The target is ribonuclease VapC from Actinomycetota: MTVVVDTNVVLAALDPHDEEHARALAWYDLVDEDLVTTPLAVAEMDYLVARRSGRPGTQLLMTDLEAGALQVRWWATAMIETLAIARRWPELGLTDASLLALAPVVRTDRIATFDRRHFDAPRTADGDHFTLLP

We start from this 73-residue minibinder: DDDDEEEEEVIRALKEVLKNIDKSNKFYKILLRLLRMYKKFKKGPDKKSKYYAILIAFAIRRAIRRYRRAQRQ

Predicted starting complex, target first:
Amino acid sequence: MTVVVDTNVVLAALDPHDEEHARALAWYDLVDEDLVTTPLAVAEMDYLVARRSGRPGTQLLMTDLEAGALQVRWWATAMIETLAIARRWPELGLTDASLLALAPVVRTDRIATFDRRHFDAPRTADGDHFTLLP
Amino acid sequence: DDDDEEEEEVIRALKEVLKNIDKSNKFYKILLRLLRMYKKFKKGPDKKSKYYAILIAFAIRRAIRRYRRAQRQ
């Protein structure tokens, strides 16, 4: 099973002062599925974790990436597909759009995010709602 | 206190893995780096540093889980 992971979940798990920290960390530590994300989300994680938690936080992020606890995918048509989604759903940023583009590539309807409003309207290839975690 | 018990369990698991792991395995360097980070923050002067030690312990547990999955393949 695979979960597409949004920036705000990883940020919350790695930032002790985030209001969602306890929930995010508990989920992140217990999840038994493959966690995948995009380079756009990783760049955003790096920037925000550095600002909120400094070097200890970004060292943890880099270690998770190195160990494969958080995996990154970028396929040949990723940018084209991301742009199409961002144009269809203008309230999404390119990062959120890249996560929506990733979901069918890894054959999942499961997205880990605290931003439920951005992921309510888009649909899976089968026409279903995404399952939003935690 | 409950966090201390989880940390101790994780560190025991880490030491067991390091005892048996092939030093050419990519996880050997990852786990040693995490252990070094853990010790540094555990010795830290304040509550914030000790909390990062807890987060590092969780990262150790995640890395061990990935290592063990790789061994079963």
């Amino acid at each position: 099973m695979t979960v597409v992971v949004d920036t705000n979940v990883v940020l919350a798990a790695l930032d002790p002062h985030d209001e969602e920290h306890a929930r995010a960390l508990a989920w992140y530590d217990l999840v038994d599925e493959d966690l995948v994300t995009t380079p756009l989300a990783v760049a955003e994680m790096d920037y925000l974790v550095a600002r909120r938690s400094g070097r200890p936080g970004t060292q943890l992020l880099m270690t998770d990436l190195e160990a494969g606890a958080l995996q990154v995918r970028w396929w040949a048509t990723a940018m084209i597909e991301t742009l199409a989604i961002a144009r269809r759903w203008p309230e999404l940023g390119l990062t959120d759009a890249s996560l929506l583009a990733l979901a069918p590539v890894v054959r999942t309807d499961r997205i880990a995010t605290f931003d439920r409003r951005h992921f309510d309207a888009p649909r899976t290839a089968d026409g279903d709602h995404f399952t939003l975690l935690p | 206190d409950d966090d201390d018990e989880e940390e101790e369990e994780v560190i025991r698991a880490l030491k067991e893995v390091l005892k048996n792991i092939d030093k050419s395995n990519k996880f050997y360097k990852i786990l040693l780096r995490l252990l070094r980070m853990y010790k540094k923050f555990k010795k830290g002067p304040d509550k914030k540093s000790k909390y990062y030690a807890i987060l590092i312990a969780f990262a150790i547990r995640r890395a061990i889980r990935r290592y063990r999955r790789a061994q079963r393949q």

Every structure and outcome here comes from computational prediction, not from an assay.

Our first round makes the binder substitutions F27H, Y52I and R66A, and the calculation favors them. In helix 2, His27 keeps phenylalanine's contact with target Ala67 and adds a hydrogen bond to its backbone. In helix 3, Ile52 stays against target Pro56 without tyrosine's hydrogen bond, while Ala66 gives up a salt bridge to target Asp34. Binder Lys26 also gains a hydrogen bond to the target's Glu66 backbone. We cannot divide the credit, and all three carry forward into our reference, the best design so far.

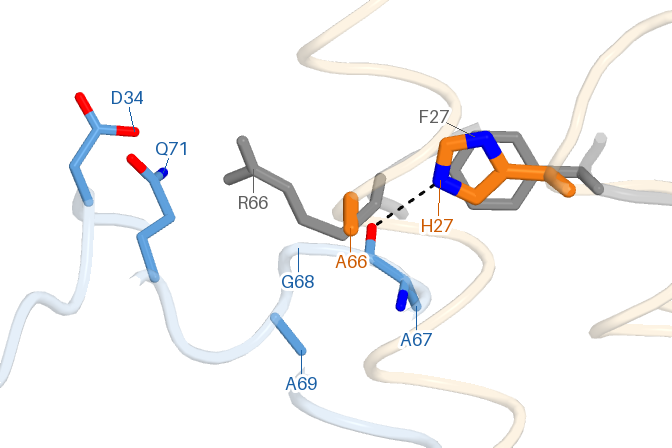
R66A and F27H, with old side chains gray and new ones orange, beside target Asp34, Ala67, Gly68 and Ala69 in blue. Dashes in these pictures mark polar contacts in a single prediction; the description keeps to bonds found in a majority of the models.

Round two, with K26G, R61H and A66L, is disfavored. Gly26 has no side chain to reach target Glu66, and His61 replaces a salt bridge to target Asp29 with a hydrogen bond. Leu66 settles against target Ala67 through Ala69, but binder His27 loses Ala67. The polar losses may outweigh the added packing.

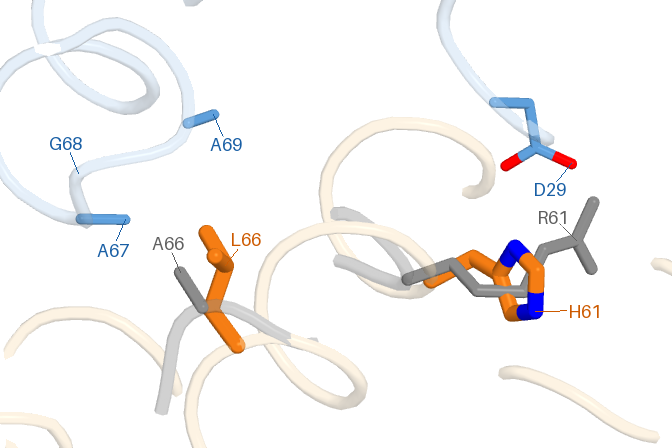
A66L and R61H with target Asp29, Ala67, Gly68 and Ala69.

Next come K26L and F41L, which the calculation strongly disfavors. Leu26 cannot donate lysine's hydrogen bond to target Glu66, and Leu41 loses the contact phenylalanine makes with target Pro56. Helix 2 plausibly loosens at both ends of its contact face.

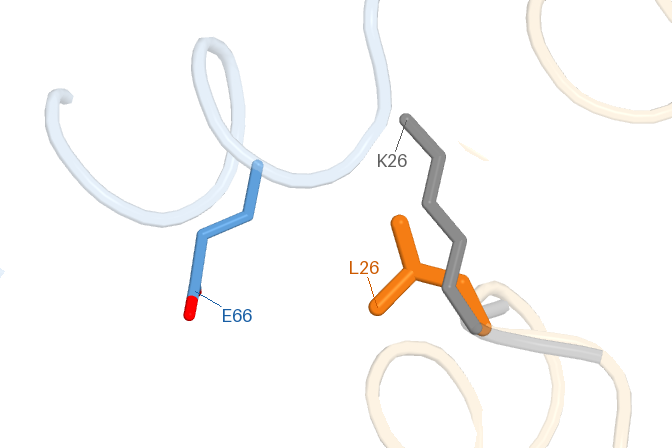
K26L beside target Glu66.

Round four pairs I56V with R62F and is strongly disfavored. Val56 makes fuller contact with target Leu60. Phe62 retains target Tyr28 and reaches Ala13 and Leu14, but arginine's salt bridge to target Asp64 disappears. Extra hydrophobic contact seems a poor replacement for that charge pair.

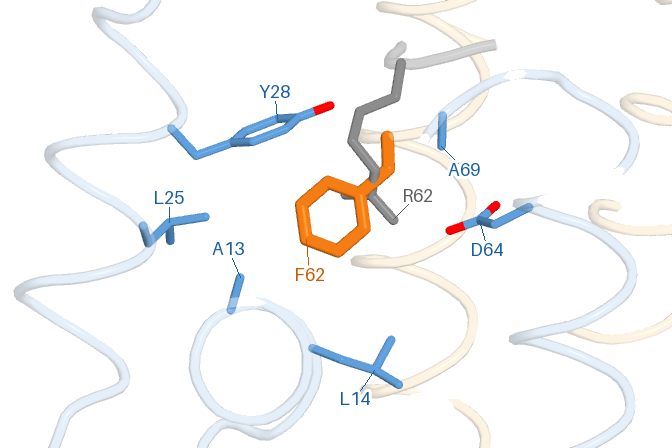
R62F among target Ala13, Leu14, Tyr28 and Asp64.

Now take L55W, R61Y and A66V. The calculation disfavors them by a wide margin. Where Leu55 meets target Leu25, the bulky tryptophan instead reaches target Leu14, Val49, Ser53, Gly57 and Leu60. Tyr61 offers target Asp29 a hydrogen bond but no charge, and Val66 touches target Ala69. Binder Lys26 and His27 lose their bonds to the target backbone, suggesting that added bulk disturbs the fit elsewhere.

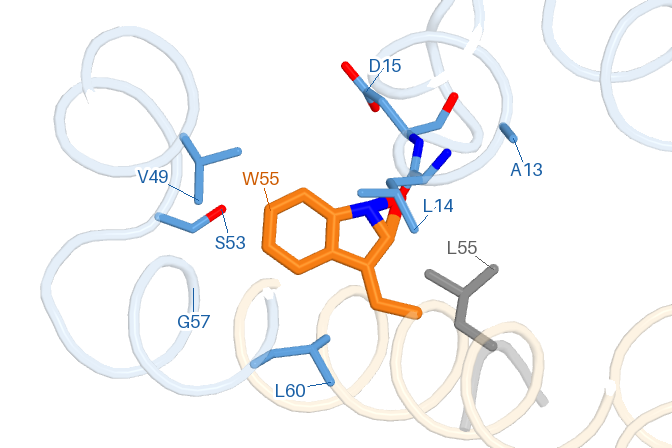
L55W among target Leu14, Val49, Ser53, Gly57 and Leu60.

In round six, H27L, R61K and R65K are disfavored. Leu27 rests on target Ala67 but cannot make histidine's hydrogen bond. Lys61 preserves the bridge to target Asp29, and Lys65 bonds to the target backbone at Tyr28 as well as Asp29 and Val31. The cost may lie in hydrogen bonds lost from binder positions 26, 27 and 51.

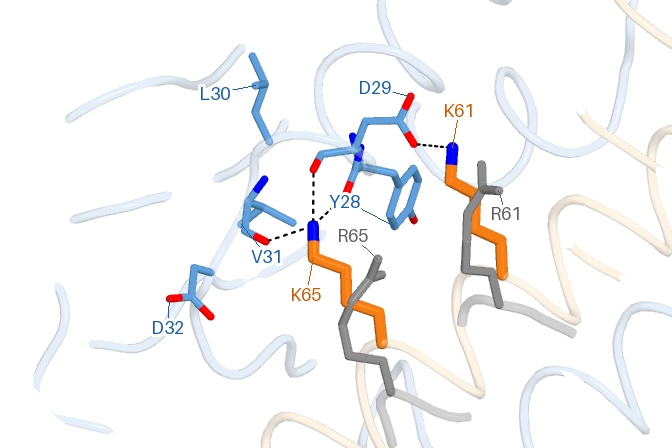
R65K and R61K beside target Tyr28 through Asp32.

With M37R, R61K and R69K, the calculation shows no real preference, so the reference stays. Arg37 touches target Gln59 as methionine does, and Lys61 still pairs with target Asp29. Lys69 keeps the salt bridge to target Asp34, trading the one to Asp32 for backbone hydrogen bonds. Binder Phe41 loses target Pro56, so that contact may be dispensable.

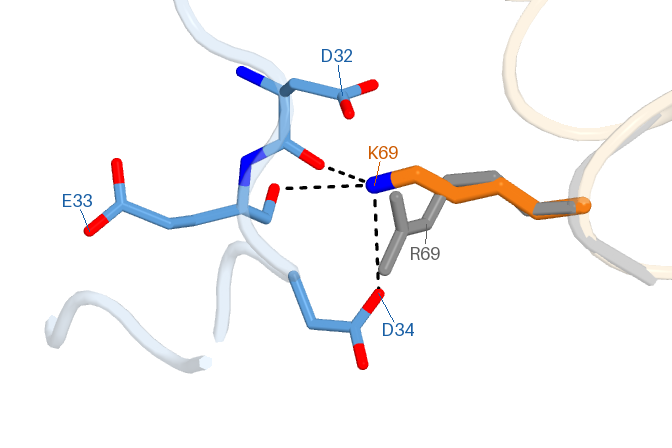
R69K with target Asp32, Glu33 and Asp34.

Round eight brings I52M, F58L and R62V, a strongly disfavored combination. Met52 and Leu58 retain their predecessors' partners, but the short, uncharged Val62 only grazes target Tyr28 and cannot pair with Asp64. Both replacements of binder Arg62 accompany large setbacks, which points to its importance, although neither is made alone.

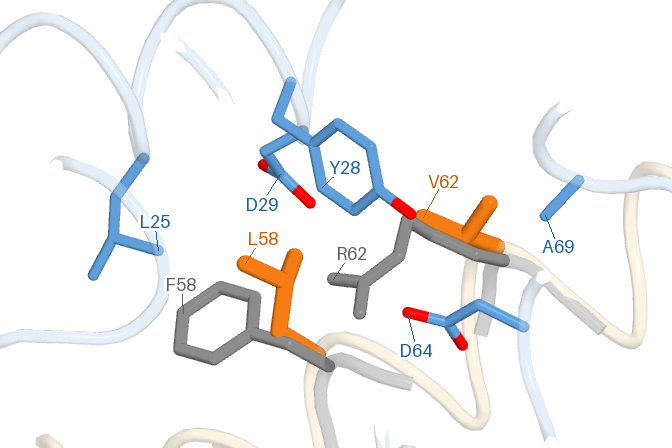
F58L and R62V with target Leu25, Tyr28, Asp29 and Asp64.

Round nine combines Y51E and R65K, and the calculation favors the pair. Glu51 exchanges tyrosine's contacts with target Pro16 and His21 for a hydrogen bond to His17. Lys65 again adds the target's Tyr28 backbone, whose carbonyl suits an ammonium group. Binder Leu55 shifts onto target Leu14 and Pro16. Since R65K also appears in a disfavored round, its own contribution is uncertain. Both substitutions join the reference.

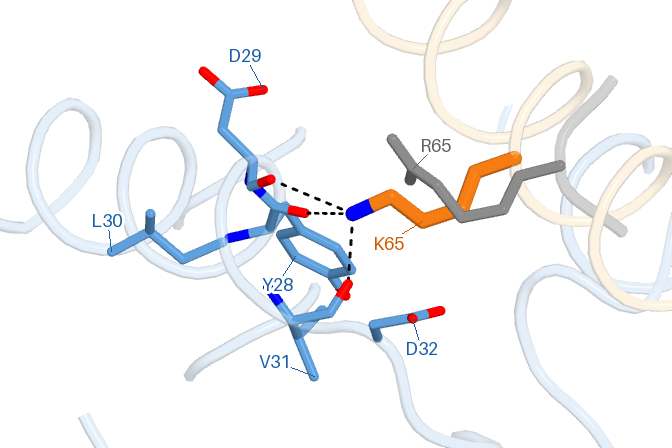
R65K beside target Tyr28, Asp29 and Val31.

L18M and F58S then come out about level with this reference and are not kept. Position 18, in helix 1, lies off the interface either way. Ser58 loses most of phenylalanine's contact with target Leu25, and binder His27 releases target Ala67, so neither interaction appears essential here.

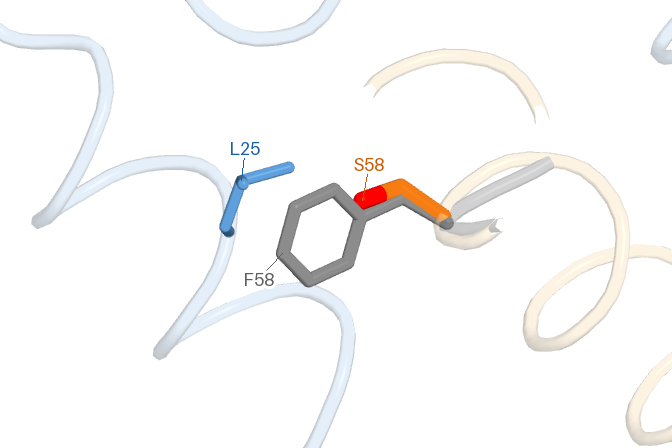
F58S beside target Leu25.

In round eleven we see I30L and R69K, disfavored by the calculation. Leu30 adds target Thr63 to isoleucine's partners, Glu66 and Ala67, but nearby binder Lys26 loses its hydrogen bond. Lys69 forms a salt bridge only with target Asp34, whereas arginine's broader charged group also spans Asp32. Either substitution could be responsible.

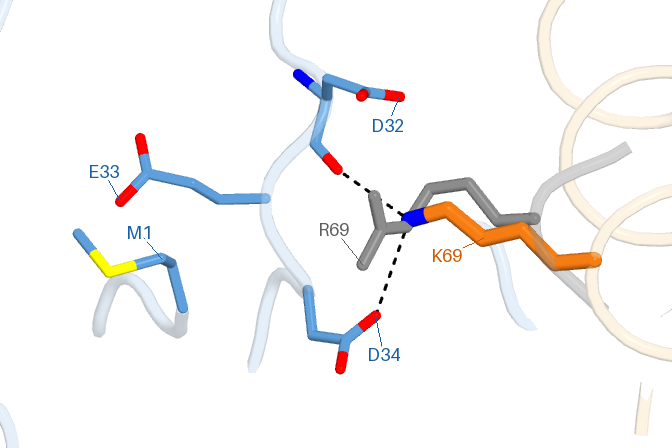
R69K near target Asp32, Glu33 and Asp34.

I11V, L18M and R61K make little difference to the calculation, and the reference stands. Both helix 1 positions remain without lasting target contact, and Lys61 maintains the salt bridge to target Asp29. Either positive side chain seems to serve there.

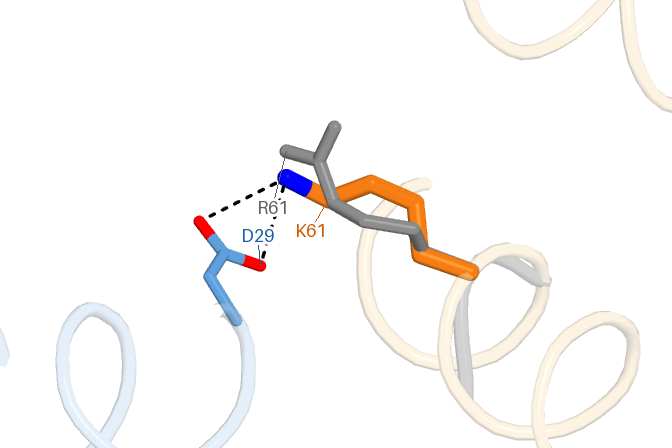
R61K beside target Asp29.

Round thirteen, D4E with R69K, is disfavored. Neither acid at position 4 engages the target. Lys69 keeps target Asp34, but target Asp32 loses its salt bridges to binder positions 69 and 72, and binder Glu51 loses target His17. Weaker pairing with the acidic loop is a plausible cause.

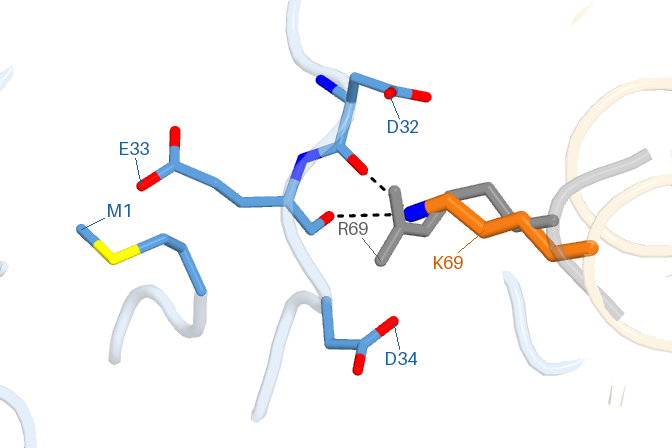
R69K alongside target Asp32, Glu33 and Asp34.

Moving to L34D and R61Y, we find the pair disfavored. Binder Asp34 scarcely reaches target Thr63, where leucine packs, and brings negative charge toward an acidic target helix. Tyr61 touches and hydrogen bonds to target Asp29 but forfeits the salt bridge. Both may worsen the charge match.

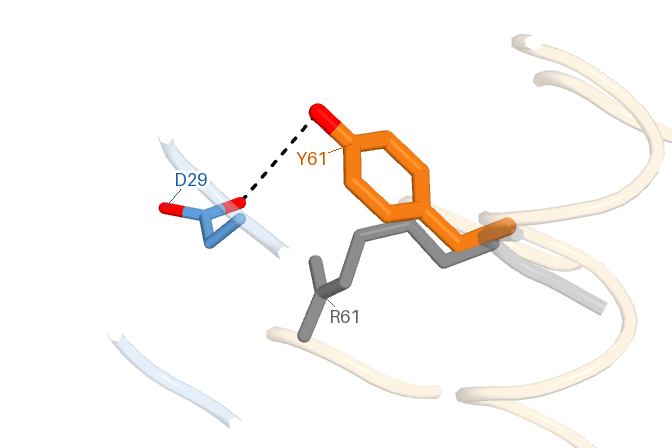
R61Y beside target Asp29.

Round fifteen makes I30L and R72A, which the calculation disfavors. Leu30 again gains target Thr63 while binder Lys26 and His27 lose contacts, hinting that side-chain branching matters here. Ala72 also removes a salt bridge to target Asp32, so the causes cannot be separated.

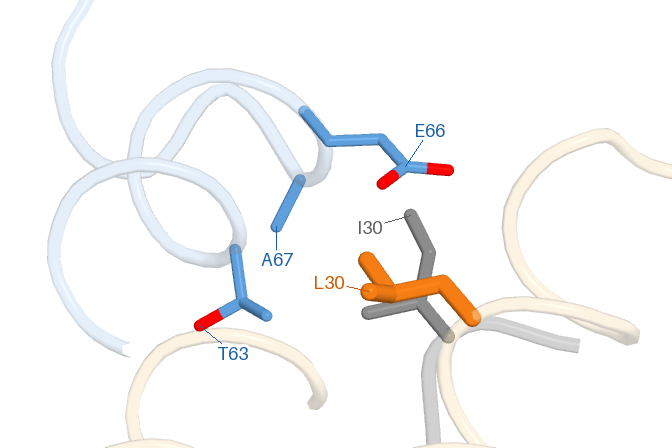
I30L with target Thr63, Glu66 and Ala67.

For R61K, A63V and R69K, the result is essentially a tie, and none is kept. Lys61 holds target Asp29, and Val63 rests on target Ala67, which alanine only brushes. Lys69 bonds to the target backbone but loses its salt bridges to Asp32 and Asp34. The contacts do not settle why that is tolerated here.

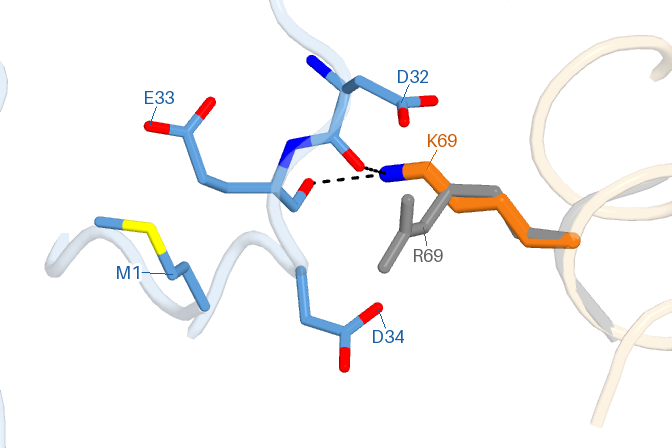
R69K next to target Asp32, Glu33 and Asp34.

The best design overall is therefore that of round nine, carrying F27H, Y51E, Y52I, R65K and R66A. It is favored over the start, and its interface is predicted with confidence.

Here is its sequence: DDDDEEEEEVIRALKEVLKNIDKSNKHYKILLRLLRMYKKFKKGPDKKSKEIAILIAFAIRRAIKAYRRAQRQ

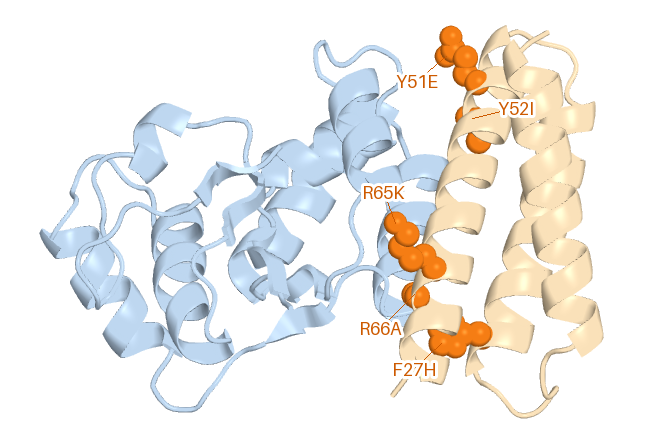
The final complex, target pale blue and binder pale orange, with side chains that differ from the start as orange spheres.

So what does this target want? The predictions favor positive side chains along binder helix 3, facing the target's aspartates: Arg62 for Asp64, arginine or lysine at 61 for Asp29, and Arg69 and Arg72 for the loop bearing Asp32. Binder Lys26, His27 and Lys65 donate hydrogen bonds to the target backbone, and every round that loses the Lys26 bond is disfavored. Binder Glu51 supplies a polar partner for target His17. Medium-sized hydrophobic binder residues, including Ile30, Leu34, Ile52, Leu55 and Ile56, provide packing, while position 58 and helix 1 positions 11 and 18 look tolerant.

Because substitutions always come in groups, these preferences are inferences. Still, the predictions argue against removing charge at binder positions 26, 61 or 62, placing tryptophan at 55, or putting an acid at 34, and they give little reason to trade a salt bridge for more hydrophobic contact.